# A three-helix minibinder for a Bradyrhizobium acyl-CoA dehydrogenase family protein

Target sequence: MANDNLARKIDDDVYTRLDAMDATVKVNADRNDRESRFPRENLRALAEAGWTGVLNEPQFGGLGLSHLDFAEAAYRIGQADASTGLVYVMHVGAAQTINLFGNTDQKERWLKAGNGSPLRHLLDQ

Starting binder sequence: MNSFFEIAKSIFGDEPSPEEQKLLADLMVKRISIYLKYYFKLQKAAKEGDEKKYKKLLKEVDKDMKEEVKDLQKEFEEFKKKN

Co-folded model of the target and the binder:
């Protein structure tokens, strides 16, 4: 019941949120293409759904998922809006720099407090 | 102030040297570049409807990510040894 059930429940909830966001990303993609905008609202929604932390360890607020899960998410996001997909991949890459080279305090500060990405706070501007 | 400089301070201290900032930038660019490489390949396979190629690419992503992680960690450790 412990870790197995919790991990499964988290996985189901996260993918359900990703599926629900496909329509939102598509609507914003049409507007963003017309206006040549950075896809701020889409990236904020993905961060709030936890997907910018797809590879981060759960102890730092991440999803603890695999590179295969990341590739599937990037695929779905990019199908809905290519610009959002591109920037999403960049956010995950930045987070991986901290995952690979940061100590525990840095992961707490930049991953957990930053909603899975050290670039996340730029979205709140 | 941009997130890159704040990340550099977090990893290297309040006054990251130009060499430390360059290392972080280089590692970040390398990580993003391999993710973008596979992002574009997966999008093309999906647009063409080639599900077999798409699944093959997913397996390549996992292999390449593991190899790159080892290479990047070695580069970071060698930098720390010299500096």

The site is mostly helical. Binder helix 2 lies along target residues running from H67 to F101, helix 3 meets target L68, Y75 and L100, and helix 1 sits near target Q106 and W110. All structures and binding outcomes here are computed, not measured.

Every replacement is in the binder, and each variant is built from and compared with the running best, initially the starting design.

## Contacts along the helices

After V69→I/Q73→K, how well does this binder bind?

Prediction: Probably about as well as before, so the starting design stays. The pose shifts, but the slightly larger I69 rests on target L100 just as valine does. Position 73 remains marginal, grazing target F101.

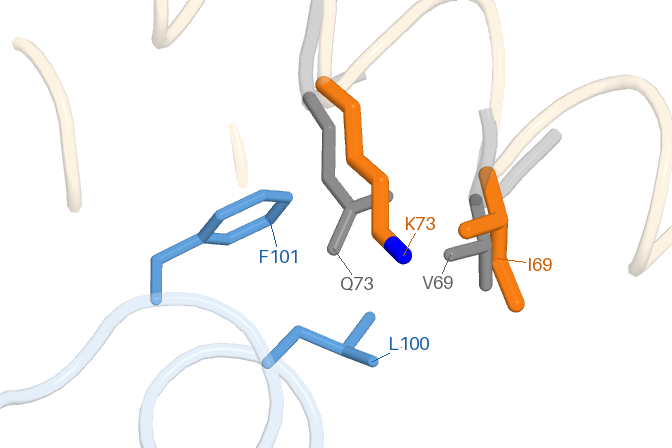
V69→I/Q73→K beside target L100 and F101, with old side chains gray, new ones orange and target residues blue, as in all close-ups. Throughout, dashed lines are the polar contacts of just the one model drawn; some don't hold up in repeat predictions, and the text doesn't count them.

Could L27→M/Y39→W/Y54→W cost the binder some of its grip?

Prediction: Yes, the grip loosens, and no reliable pose emerges. Binder Y39 normally fits against target A74, G78, G85 and V89 and hydrogen-bonds to the A82 backbone. Tryptophan may fit poorly there, though the contacts of binder L27 with target F101 and binder Y54 with target E72 and Y75 are also at stake.

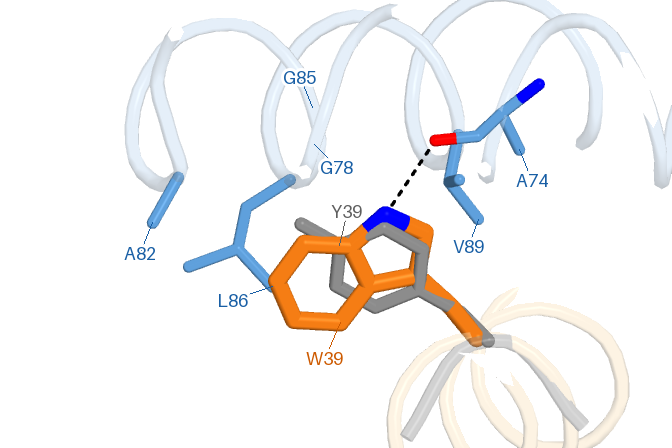
Y39→W with target A74, G78, A82, G85, L86 and V89.

Statement: I11→L/D62→K would impair recognition of the target. True?

Prediction: True, recognition would be impaired. Beforehand, binder I11 only brushes target I98 and Q106, while binder D62 lies against target L68. The variant cannot be placed with confidence, so the change in shape and the charge reversal both remain suspects.

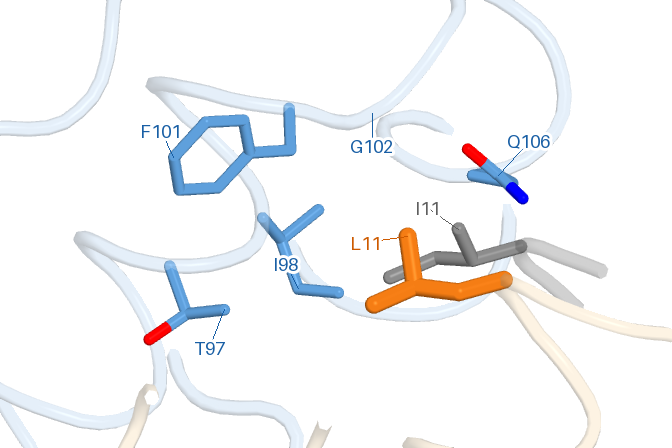
I11→L near target I98, F101 and Q106.

What does S3→V/Y39→L do to binding?

Prediction: It weakens binding and leaves the pose uncertain. Both replacements remove a hydroxyl from a hydrogen-bonding residue: binder S3 bonds to target H121 and the P118 backbone, and binder Y39 to the target A82 backbone. Either loss could matter, as could losing the ring.

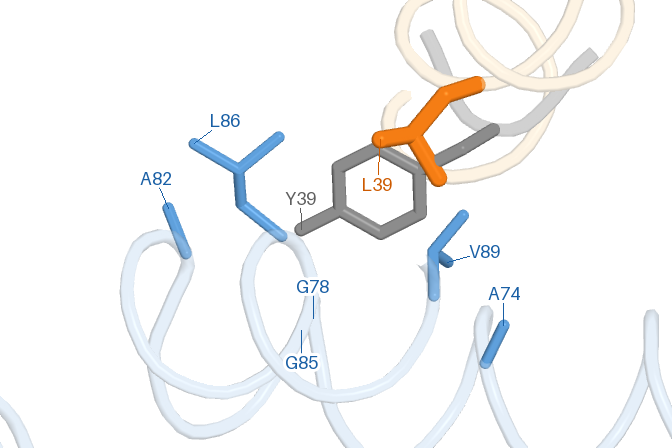
Y39→L, laid onto the earlier design's pose, with target A74, G78, A82, G85, L86 and V89.

Does M65→D damage the interface?

Prediction: Yes, binding likely suffers, and no dependable pose is found. Methionine lies against target H67. Aspartate is short, charged and costly to shield from water, which suggests that this spot prefers a larger nonpolar side chain.

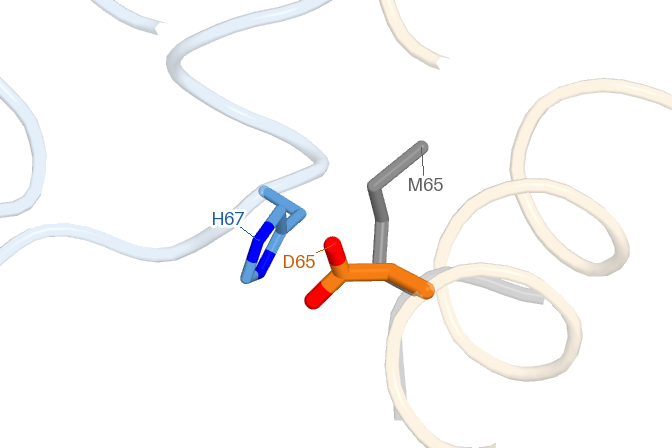
M65→D beside target H67.

## The rim from target L100 to W110

Does Q73→N weaken binding?

Prediction: No, it strengthens it greatly, and this variant becomes the running best. Asparagine, one carbon shorter, skims target L100 and F101 just as glutamine does, so local contacts do not explain the gain. Elsewhere, binder L42 picks up target Y75 and binder L58 picks up target A71 and E72, while some other packing is lost.

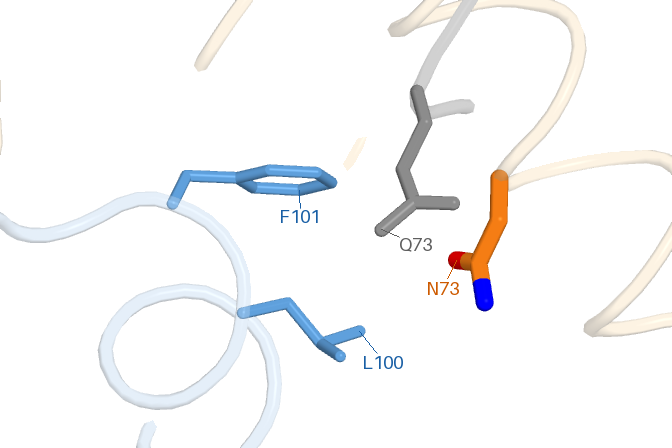
Q73→N beside target L100 and F101.

After I11→V/N73→K, how well does the binder bind?

Prediction: Probably far less well, with no convincing pose. In the running best, binder I11 packs against target I98 and F101, and valine trims that side chain. Lysine also displaces the asparagine behind the preceding gain, a plausible cause that this pair cannot isolate.

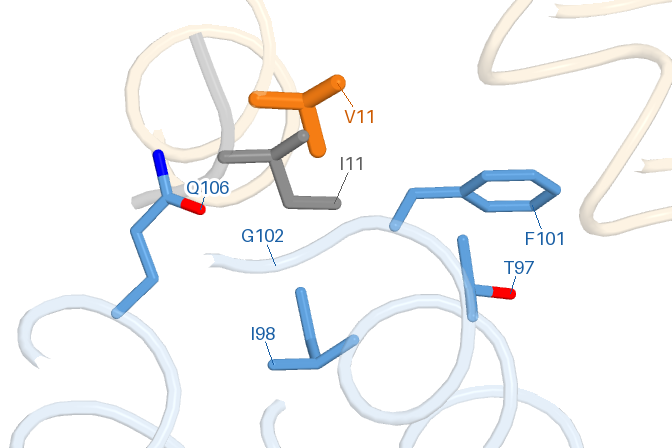
I11→V near target I98, F101 and Q106.

Could S10→W/F76→T loosen the grip?

Prediction: No, the grip tightens, and both replacements carry forward. Binder W10 gives up serine's hydrogen bond to target W110 but keeps the backbone bond to Q106 and spreads across W110, P118 and H121. Binder T76 touches target L100 as well as F101, despite losing the ring. Broader packing at either position may contribute.

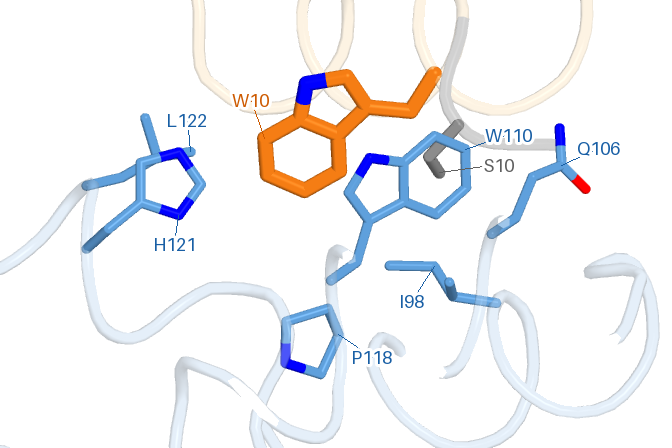
S10→W near target Q106, W110, P118 and H121.

Statement: W10→E/I11→V/A46→G would impair recognition. True?

Prediction: Not true; recognition would improve, making this the running best. Binder E10 trades broad ring packing for a salt bridge with target R109 and a hydrogen bond to W110, which may account for the gain. Binder V11 still meets target F101, and binder G46 largely withdraws from target Y75. Valine is evidently tolerable here, pointing toward N73→K in the earlier loss.

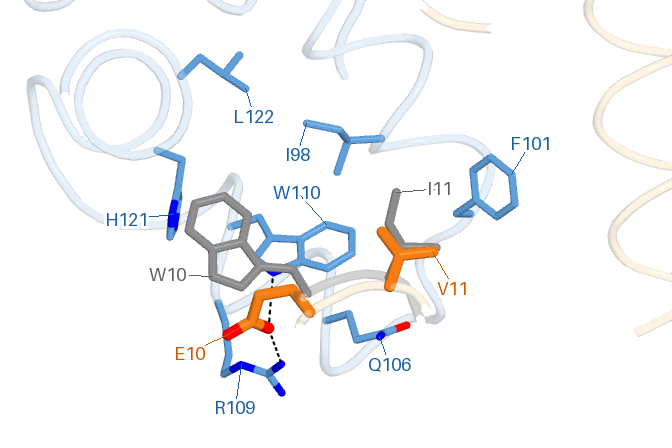
W10→E/I11→V near target F101, Q106, R109 and W110.

## The middle of the site

What does L24→F/R31→H do to binding?

Prediction: It weakens binding. Binder F24 adds target T97 and I98 to its F101 contact. Binder H31 keeps arginine's hydrogen bond to target T97 and also reaches L100. Meanwhile, helix 1 trades some contacts for others. The rings may crowd their neighbours, but the contacts offer no clear explanation.

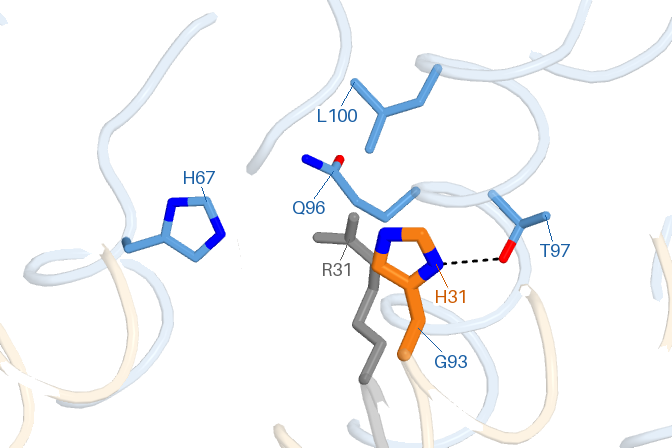
R31→H near target G93, Q96, T97 and L100.

Does Y35→N harm the interface?

Prediction: Yes, binding likely suffers. Tyrosine hydrogen-bonds to target H67 and covers H67, F70, V92 and G93. Asparagine finds new hydrogen bonds to target Q96 and the V89 backbone, but packs only against F70. Those bonds apparently cannot make up for a ring filling this largely nonpolar hollow.

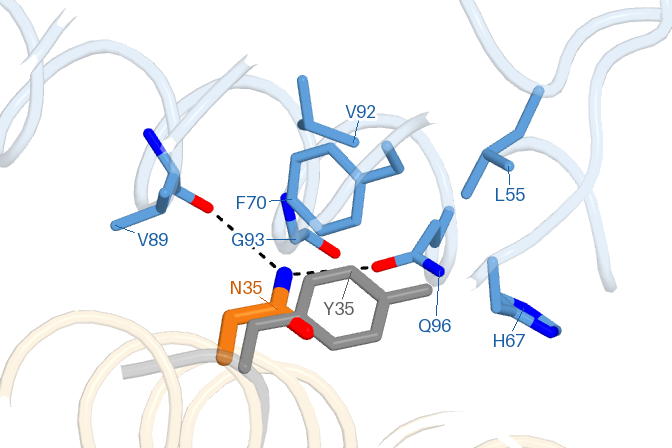
Y35→N among target H67, F70, V89, V92, G93 and Q96.

Does Y54→K/M65→F weaken binding?

Prediction: No, it strengthens it, and the pair joins the running best. The pose shifts, and binder K54 retains little of tyrosine's contact with target Y75. Binder F65 extends methionine's contact with target H67 to F70 and A71. Better nonpolar coverage would fit the loss with M65→D, although phenylalanine is not tested alone.

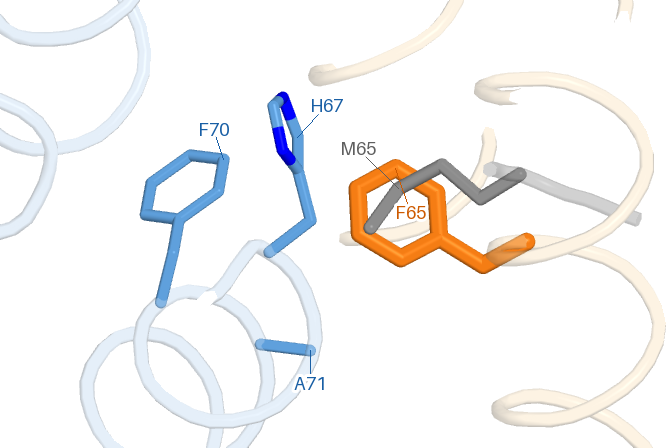
M65→F against target H67, F70 and A71.

After E6→W/L27→V/Y35→L, how well does the binder bind?

Prediction: Probably less well. Binder W6 gains target H121 but loses the backbone bond to Q106, while binder V27 still touches target F101. Of tyrosine's partners, binder L35 keeps only target F70 and loses the H67 hydrogen bond. This echoes Y35→N and suggests that being nonpolar is not enough here.

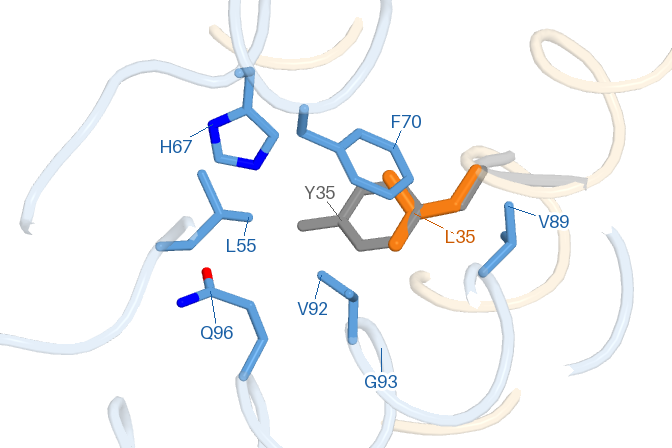
Y35→L among target H67, F70, V92, G93 and Q96.

## The flanks and helix 2

Could F40→L cost the binder some grip?

Prediction: No, the grip stays about as before, and the running best keeps F40. The ring touches target L86, whereas leucine makes no lasting contact, so this interaction appears dispensable.

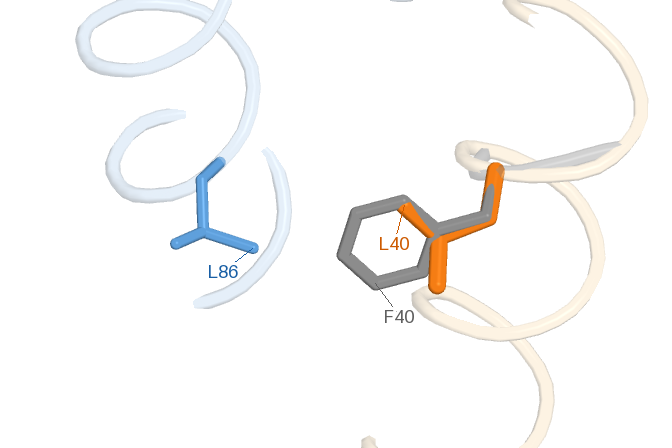
F40→L beside target L86.

Statement: L24→A/K80→R would impair recognition. True?

Prediction: True, recognition would be impaired. Binder R80 preserves lysine's hydrogen bond to the target L100 backbone and its packing on F101. Binder A24 hardly reaches that ring, and binder I7 loses it too. Thinner cover over target F101 is a plausible cause.

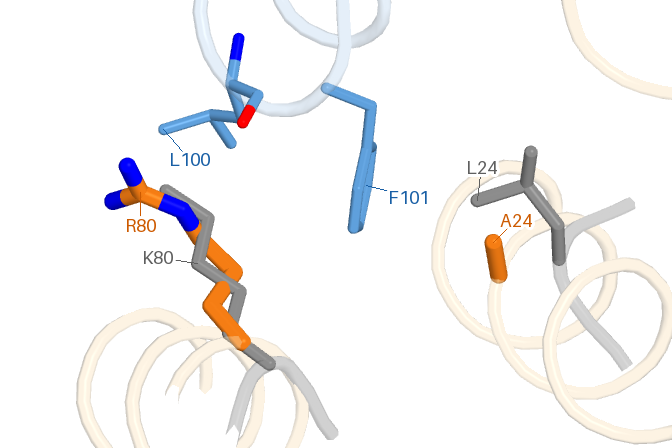
L24→A/K80→R beside target L100 and F101.

What does I7→T/Q43→Y do to binding?

Prediction: It weakens binding, and the pose shifts. The smaller, polar binder T7 keeps target W110 but loses T97, I98 and F101. Binder Y43 gains target A82 and has a backbone bond to Q79, but lacks glutamine's bond to the Y75 backbone. Lost packing, altered hydrogen bonding or both may be responsible.

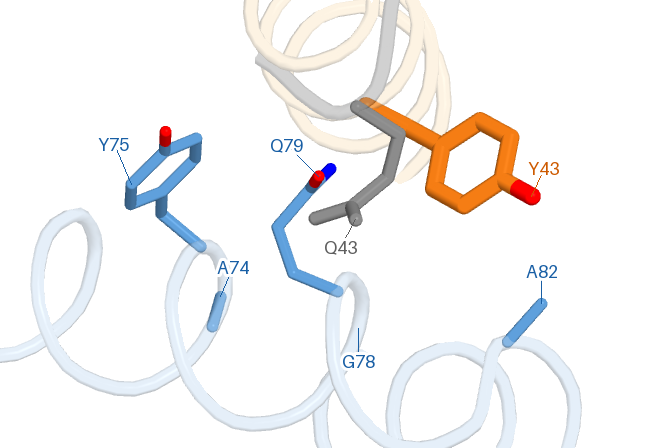
Q43→Y near target Y75, G78, Q79 and A82.

Does Y35→S/L42→M damage the interface?

Prediction: Yes, binding likely suffers badly, and no credible pose remains. Serine is presumably too small to fill the tyrosine hollow, consistent with the other replacements at 35. Methionine may also disturb the packing that binder L42 makes with target A71 and Y75.

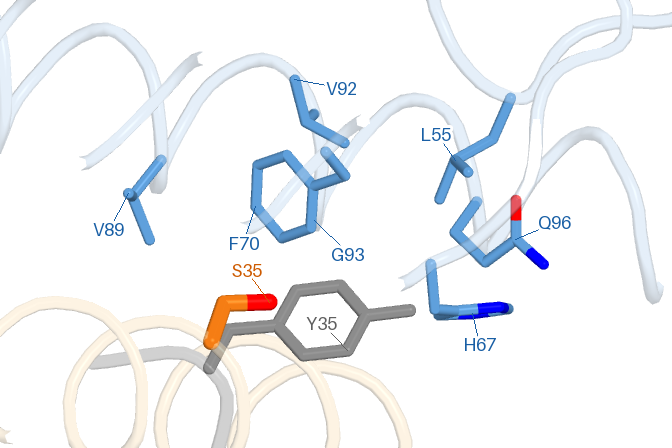
Y35→S among target H67, F70, V92, G93 and Q96.

Does I32→Y/L42→N weaken binding?

Prediction: Yes, severely, leaving the pose unresolved. Binder I32 lies against target G93, where the close backbone may leave little room for tyrosine. Asparagine also puts a polar group in leucine's place against target A71 and Y75. Their effects cannot be separated.

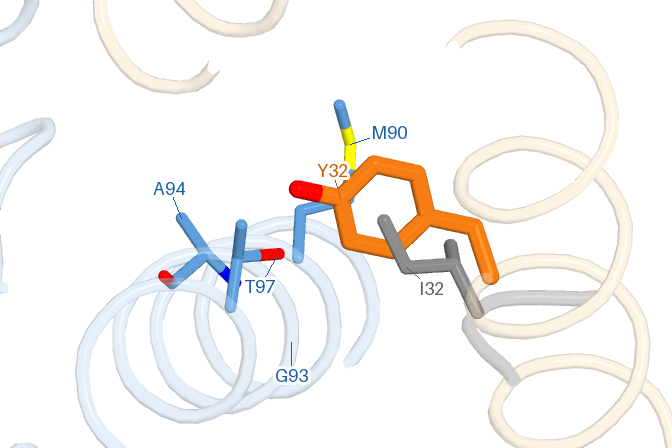
I32→Y near target M90, G93, A94 and T97.

After S3→E/L58→D, how well does the binder bind?

Prediction: Probably far less well. The pose shifts, and binder E3 leaves serine's partner, target W110, to graze H121 and L122. Binder D58 loses leucine's contact with target Y75. Both acids seem poor substitutes beside these aromatic side chains.

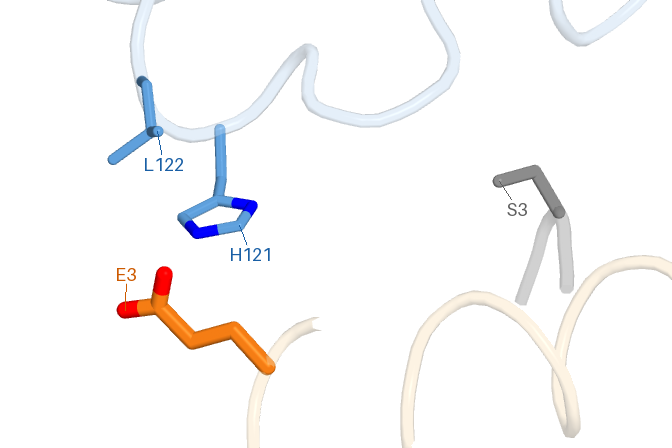
S3→E near target H121 and L122, with the old binder laid onto the new pose.

## The whole interface

The overall best carries S10→E/I11→V/A46→G/Y54→K/M65→F/Q73→N/F76→T. It is predicted to bind far better than the starting design, with a confidently modelled interface.

Final binder sequence: MNSFFEIAKEVFGDEPSPEEQKLLADLMVKRISIYLKYYFKLQKAGKEGDEKKKKKLLKEVDKDFKEEVKDLNKETEEFKKKN

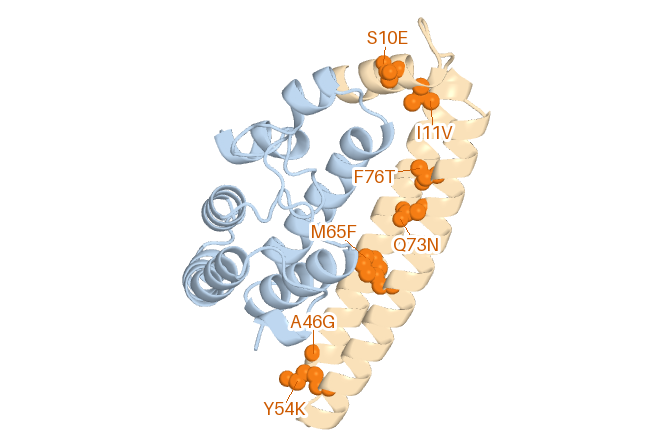
The final complex, with the target pale blue, the binder pale orange and side chains that differ from the start as orange spheres.

The predictions favor a helix 2 anchored by two tyrosines, each pairing broad packing with hydrogen bonding: Y35 between target H67, F70 and G93, and Y39 over target G78, G85 and V89. The evidence is firmest for Y35, the only one replaced alone. Binder I32, L42 and Q43 support this core, while F40 seems optional.

On helix 3, they favor a large nonpolar residue at 65, leucine at 58 against target Y75, and asparagine at 73, whose benefit remains unexplained. Around target F101, they favor nonpolar cover from binder I7, V11, L24 and L27. Glutamate suits the more polar edge at binder position 10, where it finally hydrogen-bonds to target N103.

The changes to avoid, by these predictions, are shrinking binder Y35, putting aspartate at 65 and, less certainly, replacing Y39, adding bulk at 32 or placing polar side chains at 7, 42 or 58.